# Nanobody swaps at the surface of a 2'-5' RNA ligase

The target was a 2'-5' RNA ligase, or possibly one domain of it, from an unclassified Chryseobacterium. Its site combined a stretch of β-strand, one face of a helix and nearby loops.

Target sequence: MREFTEKDLYELAEKIEEFKAKNSQAIKQPHITIGYQGDIESTNYANQIANRLTESGNNIESIILFSSGNAEDHYSISSAPDNSILVEIFSEK

Starting binder, a 122-residue nanobody: QVQLVESGGGLVQAGGSLRLSCAASGSISRINSMGWYRQAPGKQRELVAVITSSGRTIYADSVEGRSTISSDNAKNTVYLQLSSLKPEDTAVYYCNAGGFRSGGRYEILPYWGQGTQVTVSS

Modelled complex:
């Protein structure tokens, strides 16, 4: 099972802030939506990320089962349909 | 433990409407969000709509403008109103409890109902 480390949190936090800066007019809801694929491993990894982001002061309002099909990265950042920040967590291959 | 029971599916003609219900029971006090997903034969399960404990909603593009998700907290029930139904909406619709929150921490434990069939005829 993947471990979400302190280094990973720093990198994710930077990516979230970069996304906000690039998309400030599109993001109307600054909270985070977590998307995950629902197998045991990705659920555990999603749980680690959700808790670490919450501890860092982020508001995680929504958690959804969602897959865009991209599997090379551990996660991606985009806009959710409600214009929140979507952190999509991919399953390991 | 959480139990989710869907109801309200059935056969309807194209252009018609249905309301699906999902009643939650068991250890439900910390459910953070509930949602509806659907799975057509030979396809992957896909998001339809989610509603959070604060009342925020998310809709998939395929049903936006044709669906409304709502909750009745007194009954621990979530509803999905589907309108302007099309044959491609034919699927088994599943209710989901997407996560649990306690003391500022998350526990992501997906619970699923058994599903309710929606069939839209032309």
């Amino acid at each position: 099972m993947r471990e979400f480390t302190e280094k990973d949190l720093y990198e994710l936090a930077e990516k979230i802030e970069e996304f906000k800066a690039k998309n400030s007019q599109a993001i109307k809801q600054p909270h985070i939506t977590i998307g995950y694929q629902g197998d045991i491993e990705s659920t555990n990894y999603a749980n680690q990320i959700a808790n670490r982001l919450t501890e860092s002061g982020n508001n995680i309002e929504s958690i959804i089962l969602f897959s865009s099909g991209n599997a090379e990265d551990h996660y991606s950042i985009s806009s959710a349909p409600d214009n929140s920040i979507l952190v999509e967590i991919f399953s390991e291959k | 433990q959480v139990q989710l029971v869907e109801s309200g599916g059935g056969l309807v003609q194209a252009g018609g409407s249905l309301r699906l219900s999902c009643a939650a029971s068991g250890s439900i006090s910390r459910i953070n969000s509930m949602g509806w997903y659907r799975q057509a034969p030979g396809k992957q399960r896909e998001l339809v709509a989610v509603i959070t404990s604060s009342g925020r909603t998310i809709y998939a593009d395929s049903v936006e403008g044709r669906s409304t998700i709502s909750s009745d907290n007194a009954k621990n029930t979530v509803y999905l109103q589907l309108s302007s139904l099309k044959p491609e909406d034919t699927a088994v619709y599943y209710c989901n409890a997407g996560g649990f929150r306690s003391g500022g921490r998350y526990e992501i434990l997906p619970y699923w109902g058994q599903g309710t069939q929606v069939t839209v005829s032309s």

All structures and outcomes here came from computation, not from measured affinities. Numbering runs sequentially along each chain rather than by an antibody scheme. Each candidate carried one or two binder swaps and was built on, and compared with, the best design so far, called the reference.

## CDR3 beside the target strand

The first candidate swapped G to I at position 98, where the glycine only grazed target Y36 and I63. The takeaway was that predicted binding deteriorated. I98 packed against both residues and target L65, but binder R56 lost its contacts with target Q29 and H31, suggesting that the added bulk shifted the binder.

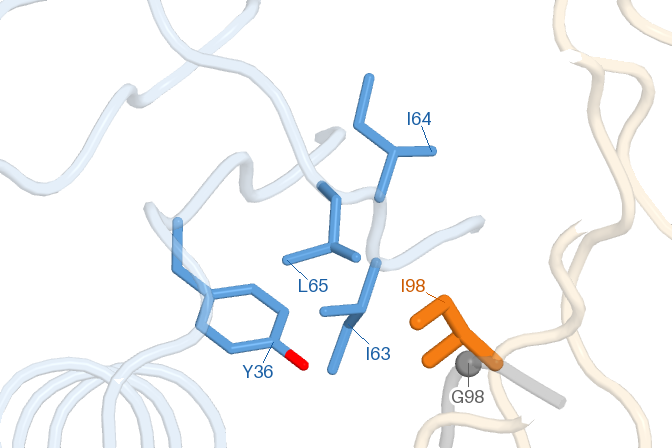
G to I at position 98, with the old side chain gray, the new one orange, and target Y36, I63, I64 and L65 blue. Dashes in these pictures mark polar contacts in a single prediction; some don't hold up in repeat predictions, and the text doesn't count them.

Another candidate swapped the same lightly contacting glycine, G to V at position 98. Engineered into the reference, it loosened modelled binding. V98 rested on target I63, while binder Y106 lost its contact there and its hydrogen bond to target I60. A β-branched side chain may fit poorly at this point in the loop.

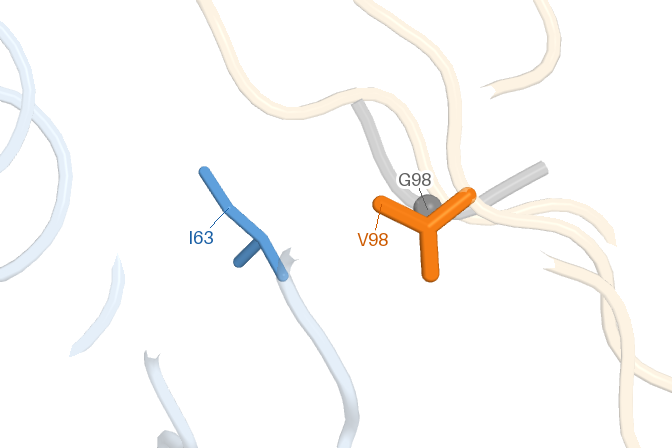
G to V at position 98, beside target I63.

## CDR2 and the helix-facing part of CDR3

V to K at position 50 came with Y to N at position 106. V50 had packed against target I64, while Y106 had lain against target A50, I60 and I63 and hydrogen-bonded to N51 and I60. Predicted affinity weakened sharply, and the binder could not be placed reliably. A charge beside a hydrophobic residue or the loss of aromatic packing could have been responsible.

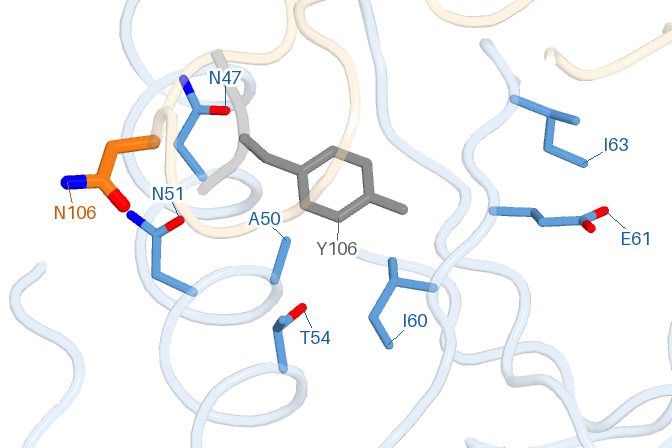
Y to N at position 106, with target residues including A50, N51, I60 and I63.

The next candidate paired T to I at position 52 with R to L at position 105. T52 had touched target S62, and R105 had met target N51 and formed a salt bridge with E55. Computed affinity stood below that of the reference. I52 packed against target E61 and S62, and L105 kept the N51 contact without the salt bridge. Either the lost charge or the bulkier residue at 52 may have been costly.

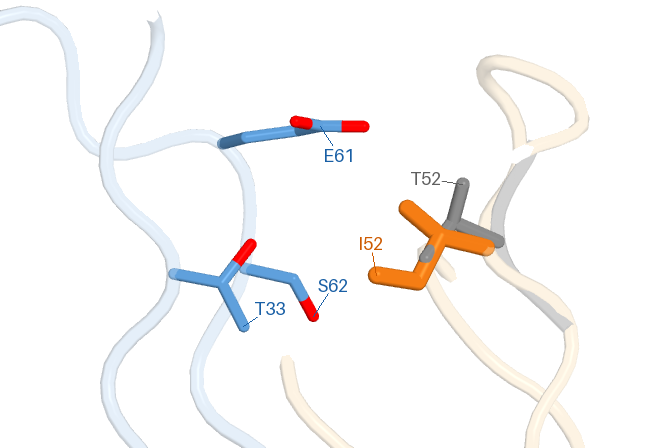
T to I at position 52 near target T33, E61 and S62, with the old binder laid onto the new pose.

R to Y at position 56 was combined with R to P at position 105. R56 had hydrogen-bonded to target Q29 and H31 and leaned on H31 and E61, while R105 had reached target N51 and E55. The upshot was poorer predicted binding. No dependable pose emerged to explain it, though both arginines' polar contacts were at stake.

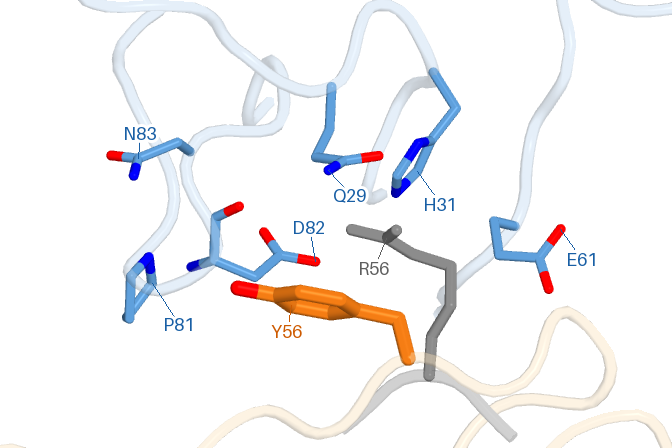
R to Y at position 56, overlaid on the reference pose near target Q29, H31, E61 and D82.

I to K at position 58 was also tried with R to P at position 105. I58 had rested on target P81 and D82, and R105 on the target helix. Together, the swaps greatly loosened modelled binding and left the pose uncertain. Lysine may have replaced the compact hydrophobic contact poorly, and proline may have distorted CDR3.

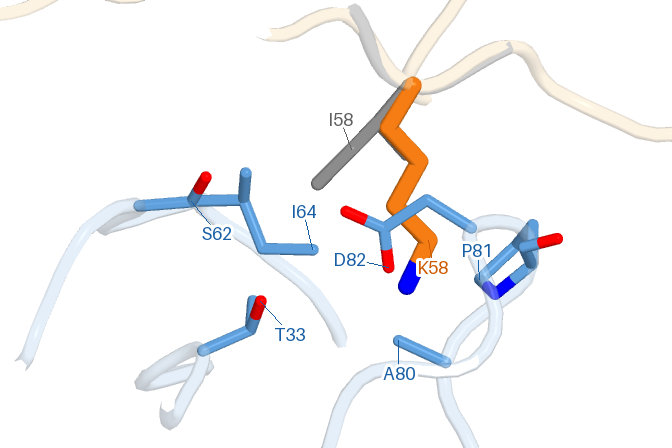
I to K at position 58, overlaid on the reference pose near target I64, P81 and D82.

## Around target E61 and I63

One candidate swapped only T to S at position 52, removing a methyl group from the residue against target S62. Predicted affinity improved greatly, and this became the reference. S52 packed against target E61 and hydrogen-bonded to it. Binder S33 gained a hydrogen bond to the backbone of target I63, and binder R56 traded its bond to target H31 for one to the backbone of D82. The smaller side chain probably let CDR1 and CDR2 settle better along the strand.

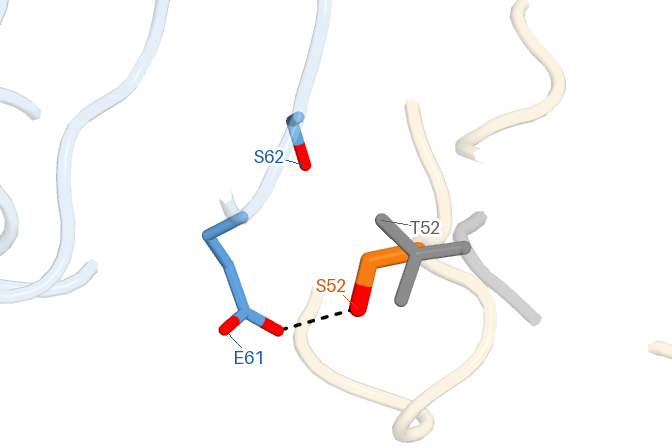
T to S at position 52, beside target E61 and S62.

S to Y at position 54 came with T to V at position 57. S54 had hydrogen-bonded to target E61, whereas T57 had scarcely reached target D82. Expected affinity stood far below that of the reference. Y54 lay against E61 without the hydrogen bond, and V57 remained peripheral. The lost bond was a plausible cause, although neither swap was tested alone.

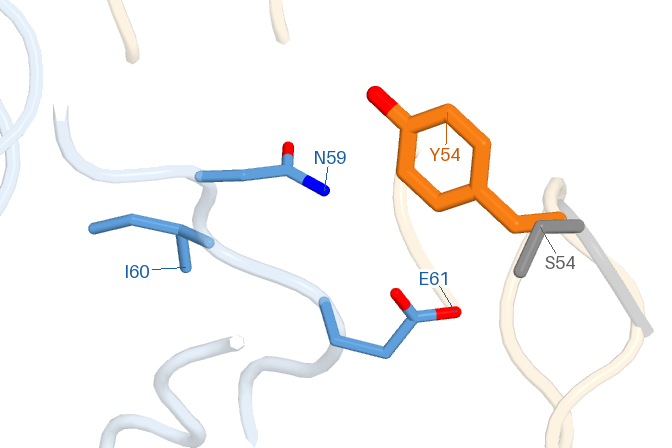
S to Y at position 54, beside target N59, I60 and E61.

R to Q at position 56 was paired with G to P at position 98. R56 had touched target E61 and held D82 through a salt bridge and a hydrogen bond, while G98 had brushed target Y36 and I63. On balance, predicted binding held about steady, and the reference was kept. Q56 retained only the E61 contact, and P98 packed against I63, so a gain may have offset a loss.

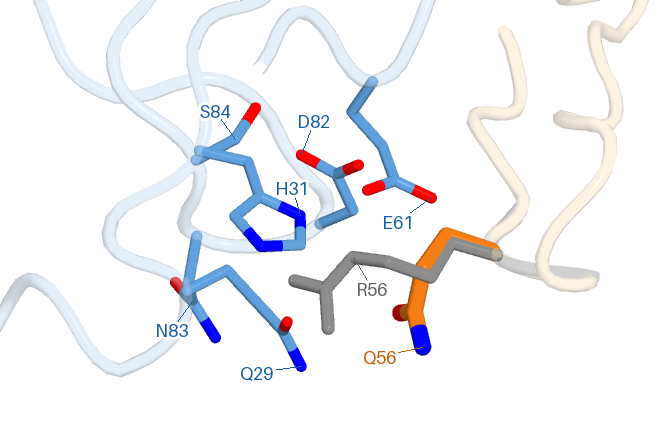
R to Q at position 56, with target residues including H31, E61 and D82.

G to I at position 99 accompanied Y to P at position 106. G99 had skimmed target I63, and Y106 had engaged target N51, T54, I60 and I63. Built into the reference, the pair loosened computed binding severely, with no trustworthy pose. Proline lacks an amide hydrogen and may have disrupted the backbone bond to N51, while isoleucine may have crowded the loop.

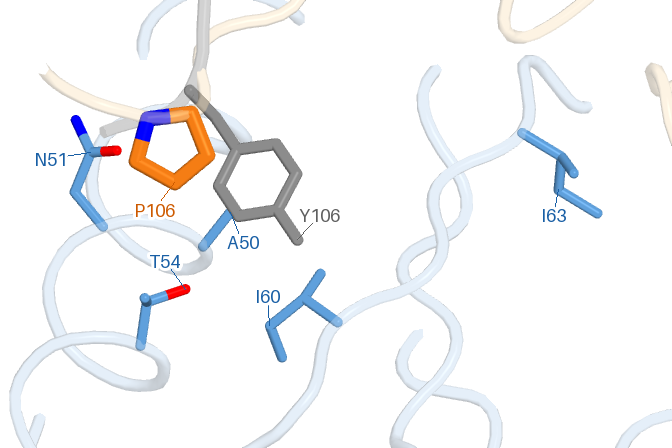
Y to P at position 106, among target A50, N51, T54, I60 and I63.

Another candidate combined S to N at position 52 with R to N at position 56. Both old residues had contacted target E61, and R56 had also held target D82. Predicted affinity weakened. N52 hydrogen-bonded to target S62 and the E61 backbone, but N56 hardly reached the target, and binder S33 lost its strand contacts. The new bonds apparently did not repay those losses.

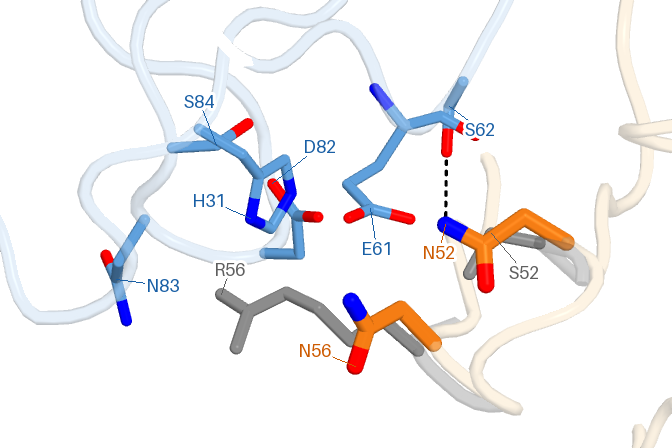
S to N at position 52 and R to N at position 56, near target H31, E61, S62 and D82.

## Around target Y36, I64 and the helix

N to Y at position 32 came with I to T at position 108. N32 had touched target I63, while I108 had nestled among target Y36, A46, N47 and I63, its backbone bonded to N47. Modelled affinity stood far below that of the reference, and the complex could not be predicted with confidence. Threonine may have underfilled a largely hydrophobic patch, or tyrosine may have crowded the strand.

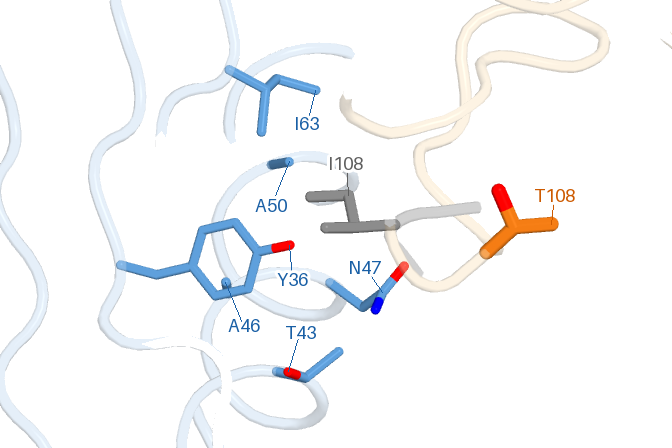
I to T at position 108, overlaid on the reference pose near target Y36, A46, N47 and I63.

P to M at position 110 replaced a proline in faint contact with target Y36, G38, T43 and L65. The result was a decline in predicted binding. M110 packed against target Y36, I63, I64 and L65, but binder R105 lost its salt bridge to target E55. Proline's restraint on the loop may have mattered more than extra packing.

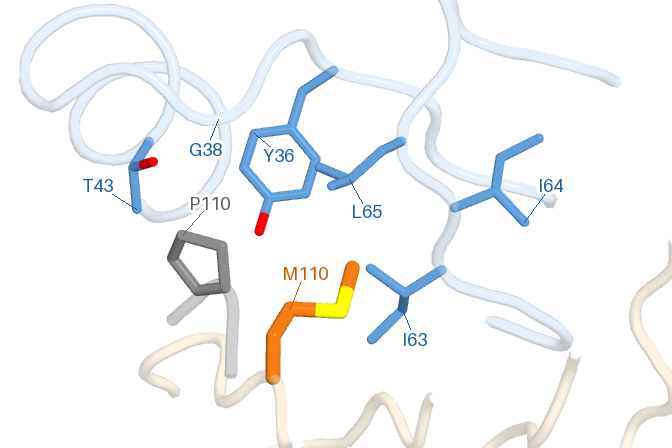
P to M at position 110, with target residues including Y36, I63, I64 and L65.

I to V at position 58 shortened the side chain lying on target P81 and D82. Introduced into the reference, it roughly preserved modelled binding and was not carried forward. V58 kept both contacts and added target I64, although binder R105 lost its hold on the helix. The position seemed to accept either branched hydrophobic residue.

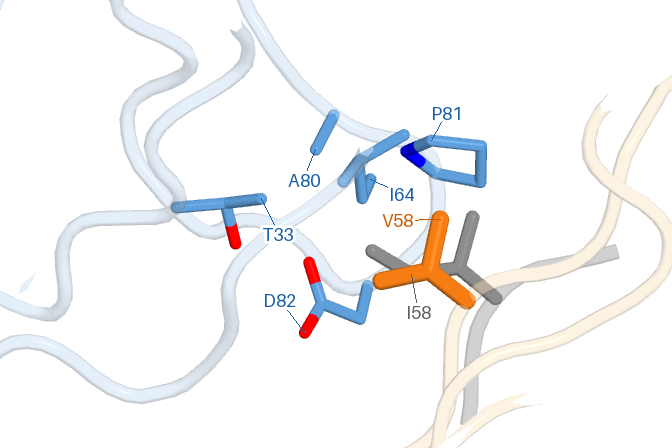
I to V at position 58, with target residues including I64, P81 and D82.

N to D at position 96 was paired with Y to L at position 106. N96 had only brushed target L65, while Y106 had packed against target T54, I60 and I63 and hydrogen-bonded to N51 and I60. Predicted affinity improved, and both swaps entered the reference. D96 remained marginal, and L106 kept the backbone bond to N51 and the packing on I60. Binder L47 and P110 now packed against target I64 and Y36, respectively. The binder may have seated better overall, but neither swap could be credited alone.

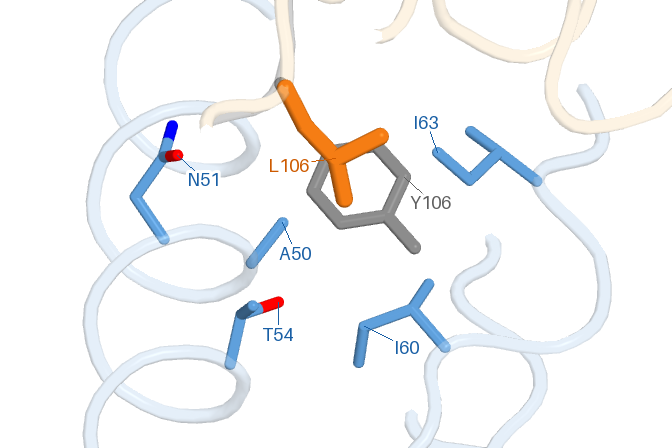
Y to L at position 106, among target A50, N51, T54, I60 and I63.

P to H at position 110 replaced the proline now resting on target Y36. Computed affinity stood below that of the reference. H110 hydrogen-bonded to Y36 and packed against it and target L65, but binder R56 lost a salt bridge to target E61. As with methionine, new local contacts came with a loss elsewhere, consistent with proline helping to set the loop's shape.

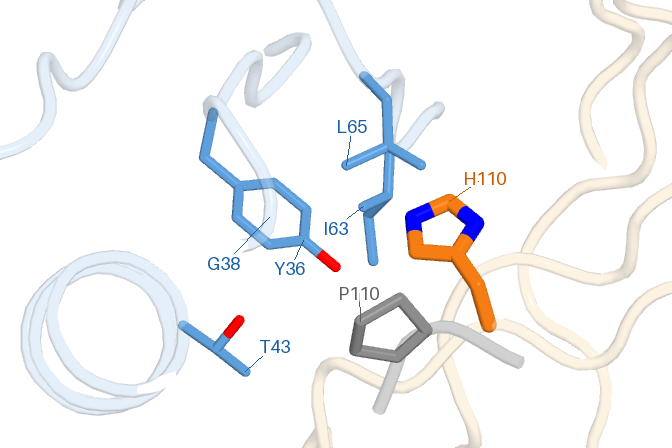
P to H at position 110, with target residues including Y36, I63 and L65.

## The whole interface

The best design carried T to S at position 52, N to D at position 96 and Y to L at position 106. Its predicted binding was far better than that of the starting nanobody, and its interface was modelled with confidence.

Best design: QVQLVESGGGLVQAGGSLRLSCAASGSISRINSMGWYRQAPGKQRELVAVISSSGRTIYADSVEGRSTISSDNAKNTVYLQLSSLKPEDTAVYYCDAGGFRSGGRLEILPYWGQGTQVTVSS

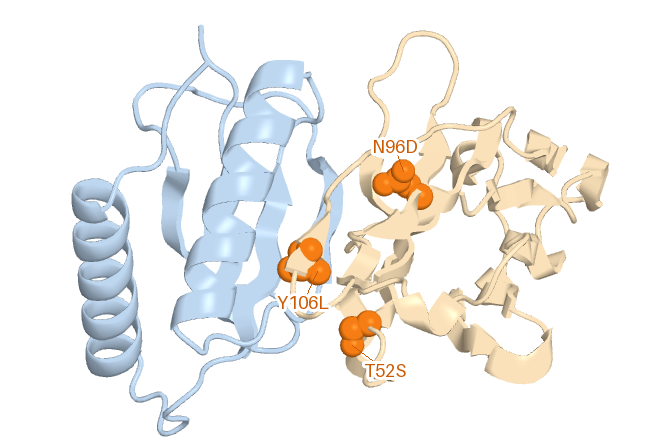
The whole complex, with the target pale blue, the binder pale orange and the side chains changed from the start as orange spheres.

The predictions favored a binder that followed the target strand through L65, with binder N32, S33 and Y37 hydrogen-bonding to the target backbone. Binder L47 and V50 covered target I64, and binder Y37 and W112 covered L65. Near acidic target E61 and D82, the preferred arrangement was small hydroxyl side chains at binder 52 and 54, arginine at 56 and isoleucine or valine at 58, although glutamine at 56 was tolerated alongside proline at 98. Along the helix, the predictions favored hydrophobic residues at binder 106 and 108 whose backbones could bond to target N51 and N47, with leucine at 106 accompanied by aspartate at 96.

They argued against β-branched residues at binder 98 and against methionine or histidine in place of P110. On the less direct evidence of paired swaps, they also disfavored lysine at 50 or 58, tyrosine at 32 or 54, proline at 105 or 106, and small polar residues at 106 or 108. Added local packing often failed to help when polar contacts elsewhere were lost.